Designing a minibinder against an IS200-like transposase

The target is an IS200-like transposase from Prevotellaceae.

Target sequence: MEESKTYPGDSDFATFRVIILGGADVLSYLCRMKREIYESQKAFAGEKKPSMLRRCVGHDYTERMMYMVTMVTEGRRPLFGTVVGRSDAPADSQEAPRIELSPLGQRVYDEWWGIPQYYPQVEIVALQMMPDHLHGIIFIKEKMEKDLSRIIRGFKTGCNRSYRELCLGISYSSVATQSRLTGPEMQSSNHQVEDRTHGLLFARGFNDKLLLRKGQLQCWLDYLHDNPRRLLMKREQPALFRVQRGLVVGRQQFSAIGNRFLLERPIRIQVQCSRSLTDEQIAEKQRVWLQQARSGAVLVSPCISRGEKLVMRAAFEEGLPIIVLQENGFTDLAKPGGRRMDACARGQLLLLAPWEHHNERITIRRTQCLALNDMARMICE

Starting binder sequence: MTRLERTILSFAQKITEALKNGYPKRAKDLMYIVTYLPEGSLDEVLRIVFDIIVENGIKIVEKD

All structures and binding effects described here come from computation, not from measurement.

Q: What happens when the starting binder, the first parent, receives L4S and D29E?

A: The modelled interface deteriorates. In the parent, L4 on helix 1 rests against target Q218, and D29 on helix 2 forms a salt bridge with target K141 while lying near the like-charged target E123. Serine offers less nonpolar surface, and glutamate holds its charge farther out. The variant cannot be placed reliably on the target, however, so neither replacement can be singled out. Both are dropped.

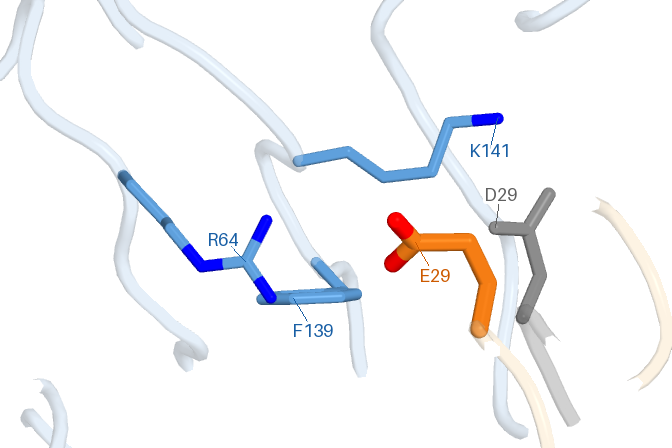
D29E beside target R64, F139 and K141, with the old side chain gray, the new one orange and target residues blue. The close-ups each come from a single predicted structure, whose polar contacts are dashed; some don't hold up in repeat predictions, and the text doesn't count them.

Q: How does the binder fare with I53L and I60D?

A: This pair is expected to hurt. Binder I53, on helix 3, lies against target P8 and F16, while loop residue I60 only grazes target K5 and I20. Leucine changes the shape of a hydrophobic contact, and aspartate puts a charge where there was none. The variant's position is too uncertain to show which matters, and the parent stays.

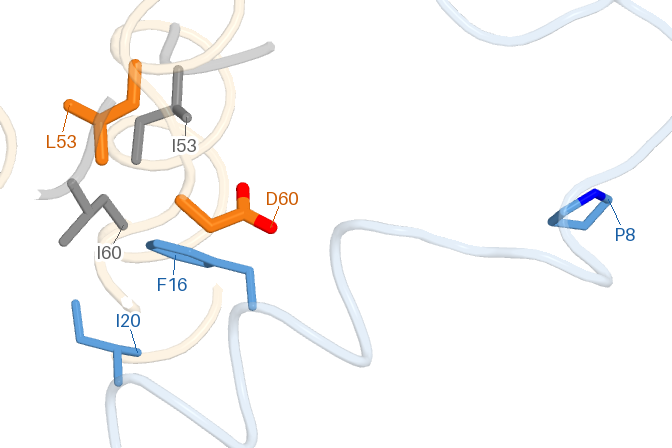
I53L and I60D with target P8, F16 and I20.

Q: What do P38M and F50V do together?

A: The modelled interface deteriorates sharply. The parent's P38, in the loop after helix 2, touches target G215, and its F50, on helix 3, nestles against target D12, F13 and F16. Losing proline may loosen the loop, and valine may be too small to replace the ring. With no dependable model of the bound variant, these remain guesses. Neither replacement is kept.

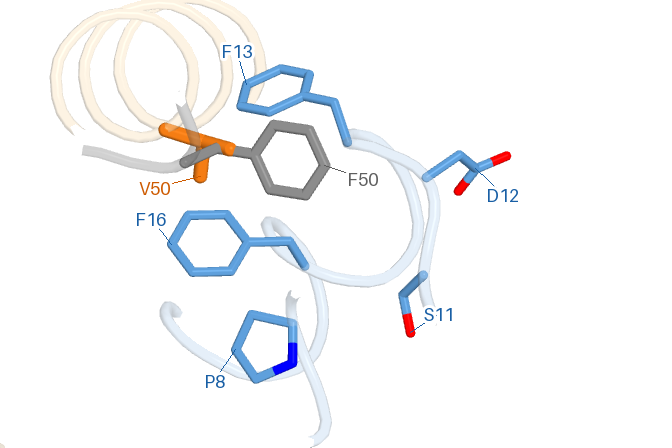
F50V, with the variant laid onto the earlier design's pose, near target P8, S11, D12, F13 and F16.

Q: What is the effect of lengthening an acid with D43E?

A: It is expected to hurt. Binder D43, on helix 3, forms a salt bridge with target R17. Glutamate keeps that bridge and adds contact with target F13, while binder Y32 shifts from target V26 toward L30 and F139. These contacts do not explain the setback. Aspartate stays.

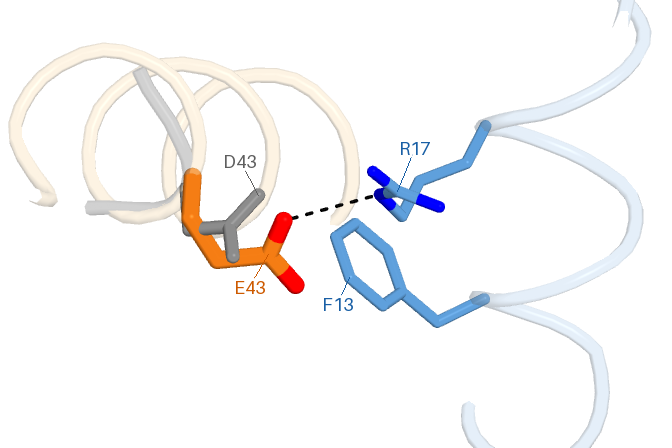
D43E next to target F13 and R17.

Q: Where do R6K and Y36F take the design?

A: The modelled interface improves. Position 6, on helix 1, has no lasting contact with the target as either residue. Binder Y36, on helix 2, sits among target M66, F139, L211 and L217, and its backbone hydrogen-bonds to that of target G215. Phenylalanine trades target F139 for L212 and extends the backbone bonding to target Q216 and L217.

Nearby, binder L37 gains a backbone bond to target G215, binder Y32 reaches target R64 and F139, and binder D29 no longer crowds target E123. Removing the hydroxyl plausibly suits this greasy pocket, although Y36F is not tested alone. The variant becomes the parent, carrying both replacements.

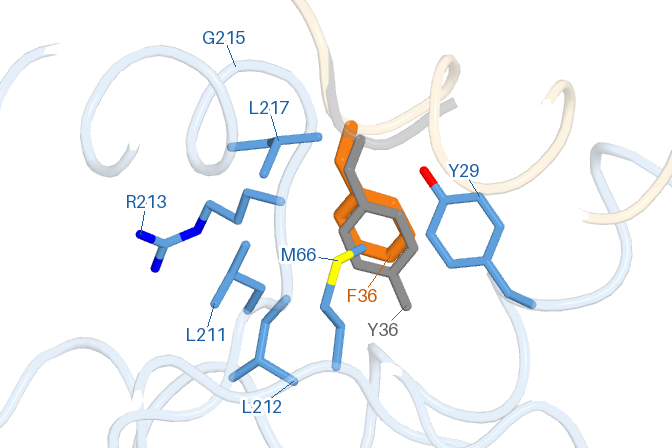
Y36F among target Y29, M66, L211, L212, R213, G215 and L217.

Q: What comes of V49T?

A: The modelled interface is essentially unchanged. On helix 3, valine and threonine both lean against target F16. They share a branched shape, which may be why the added hydroxyl is tolerated. The parent keeps valine.

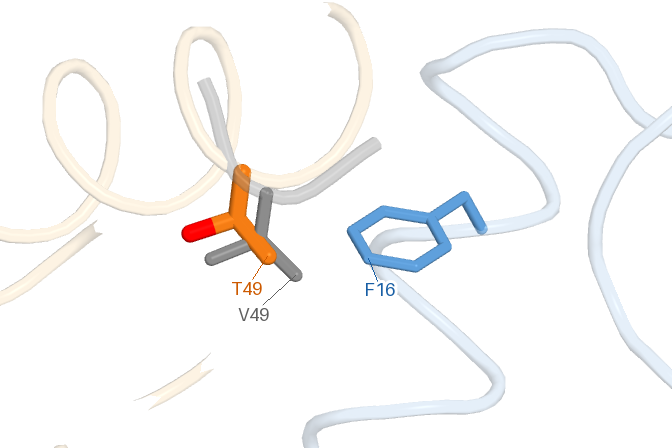
V49T beside target F16.

Q: How does the combination of F11Y, R26E, E39M and E62M turn out?

A: Together they are expected to hurt. Binder R26, on helix 2, forms a salt bridge with target E123, which glutamate cannot maintain. In the binder's loops, E62M gives up a salt bridge with target K5 for contact with target I19, and E39M reduces contact with target K214 to a light touch. On helix 1, F11Y still brushes target V125 but leaves L217. Lost charge pairing is a plausible cause, though no single replacement can be blamed. All are discarded.

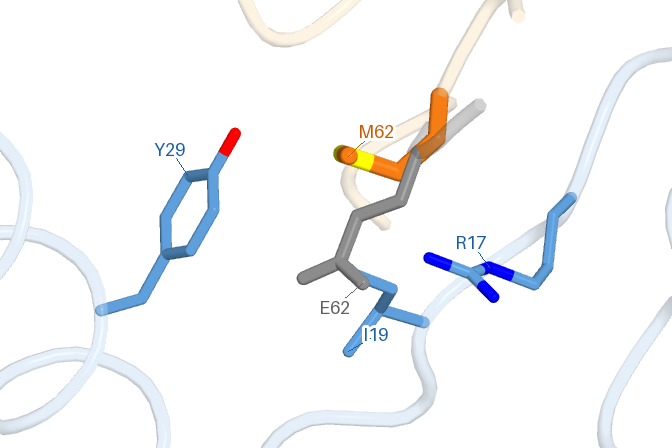
E62M, with the old binder laid onto the new pose, near target R17, I19 and Y29.

Q: What does a charge at position 42, through L42E, do?

A: It is expected to help. Binder L42, on helix 3, makes only glancing contact with target L21 and V26, whereas glutamate forms a salt bridge with target K214. The backbone of binder T35 also gains a hydrogen bond to that lysine, and binder L19 and L46 come against target F16. An underused hydrophobic side chain seems to have been traded for a useful charge pair. This variant is the new parent.

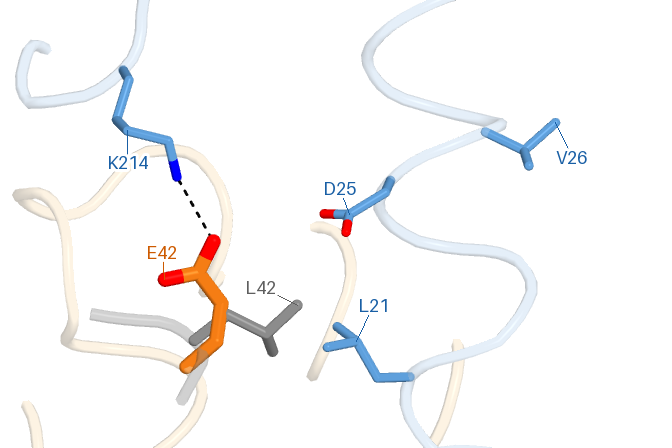
L42E with target L21, D25, V26 and K214.

Q: How does the interface respond to M31Y?

A: In the model, it deteriorates. Binder M31, on helix 2, touches target I20 and L21, but tyrosine retains only L21. The backbone bonds from binder F36 to target Q216 and from binder L37 to target G215 also disappear. A rigid ring may fit here less readily than flexible methionine, nudging the helix end out of place. Methionine is retained.

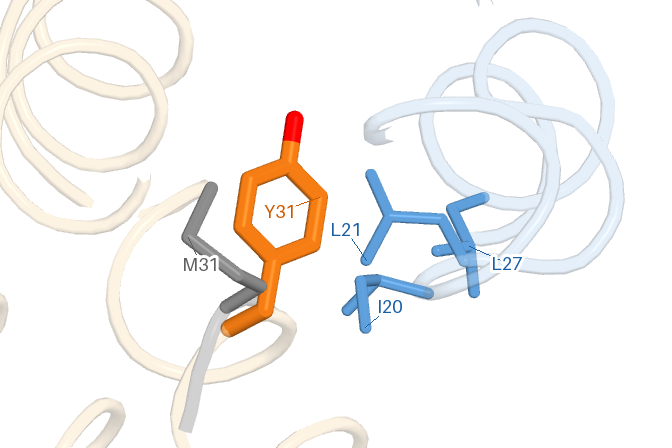
M31Y near target I20, L21 and L27.

Q: And the neighboring replacement, Y32F?

A: It is expected to make no real difference. Either ring on helix 2 lies against target L27, R64 and F139, suggesting that the hydroxyl contributes little. The parent is left as it is.

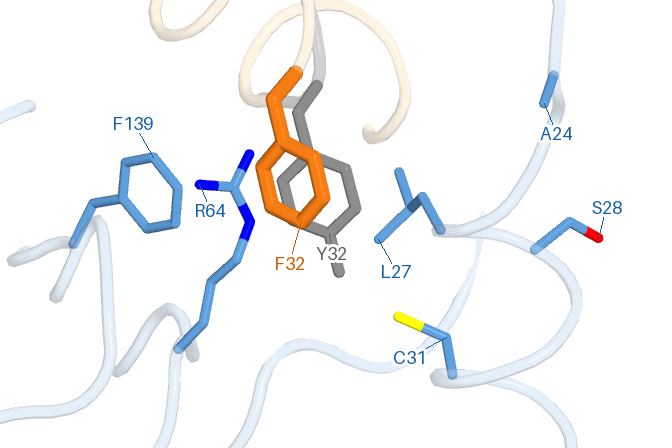
Y32F among target A24, L27, S28, C31, R64 and F139.

Q: What follows from reversing a charge with D29R?

A: The modelled interface deteriorates badly. In this parent, D29 forms salt bridges with target R64 and K141. Arginine loses both and brings its own positive charge close to target K141. Repulsion in place of attraction is the likely cause, and aspartate stays.

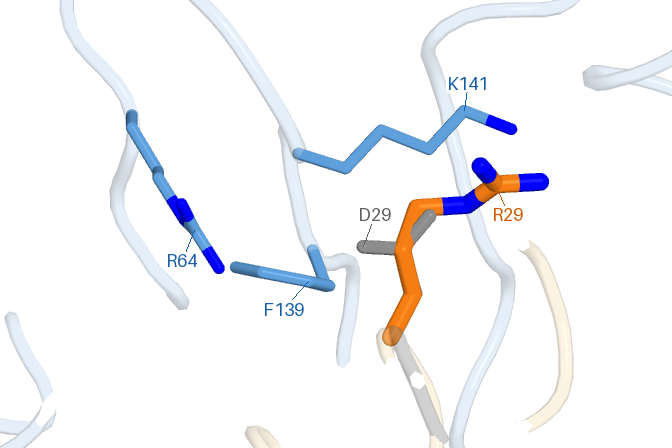
D29R beside target R64, F139 and K141.

Q: What happens with P24Q, R47K, F50H and E62D combined?

A: The set is expected to help. Histidine at binder position 50 keeps phenylalanine's contacts with target F13 and F16, leaves target D12, and hydrogen-bonds to target Y7 and the backbone of target S11. A polar ring appears well suited to this border between aromatic residues and a loop.

The other changes look modest. On helix 2, P24Q adds faint contact with target K5 and I19. On helix 3, R47K preserves contact with target F13. Position 62 has no persistent partner in either this parent or the variant. F50H is the most suggestive replacement, but its effect is not isolated. All four are carried forward.

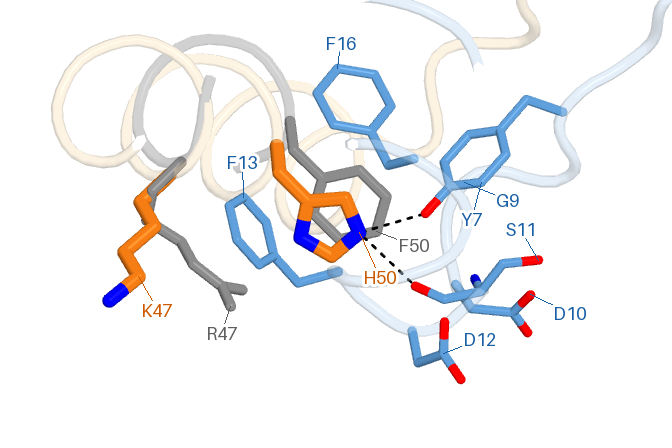
F50H and R47K with target Y7, G9, D10, S11, D12, F13 and F16.

Q: What does the bulkier side chain of I33F do?

A: It is expected to hurt greatly. Binder I33, on helix 2, fits against target M66, V125 and F139, and phenylalanine loses V125. Its neighbors suffer too: binder Y32 loses contact with target R64, binder F36 with target M66, and binder D29 fits less closely to target K141. The ring probably crowds the site and displaces the helix. Isoleucine stays.

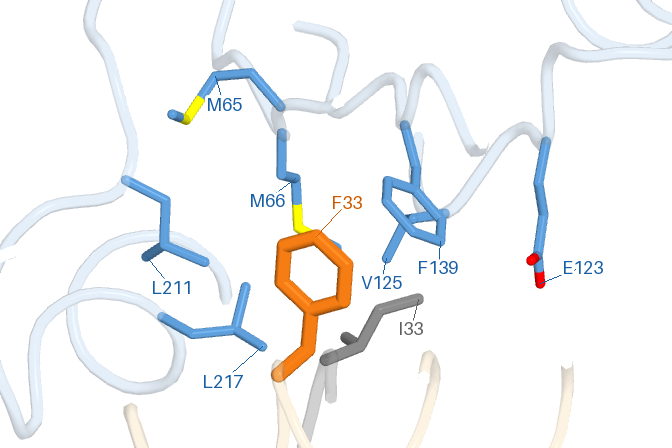
I33F among target M65, M66, E123, V125, F139, L211 and L217.

Q: Which design comes out best overall?

A: It is the one carrying R6K, P24Q, Y36F, L42E, R47K, F50H and E62D. Its modelled interface is greatly improved over the start and is predicted with confidence.

Final binder sequence: MTRLEKTILSFAQKITEALKNGYQKRAKDLMYIVTFLPEGSEDEVLKIVHDIIVENGIKIVDKD

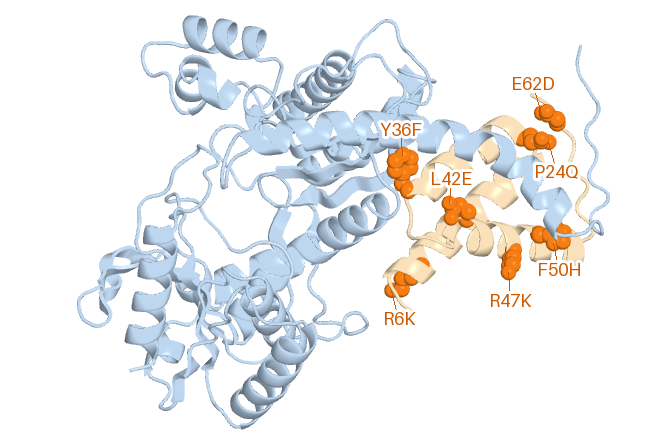
The whole final complex, with the target pale blue, the binder pale orange and side chains that differ from the start shown as orange spheres.

Q: What does this target want from a binder?

A: The predictions favor a well-fitted hydrophobic face on binder helix 2: flexible methionine at 31, either tyrosine or phenylalanine at 32, isoleucine at 33 and phenylalanine at 36. The last two meet the target surface around M66, while the backbone of binder 36 and 37 bonds to the target stretch from G215 to L217.

On helix 3, binder L46, V49 and I53 cover target F16, with threonine tolerated at 49. Histidine at 50, favored as part of a group, adds hydrogen bonds to target Y7 and S11.

The favored charges complement the target's: binder D29 with target R64, binder E42 with target K214, binder D43 with target R17, and binder R26 with target E123. The predictions argue against a positive charge at 29, bulky rings at 31 or 33, and a longer acid at 43. Less certainly, since these were tried only in combination, they also discourage a small side chain at 50 and an acid at 26.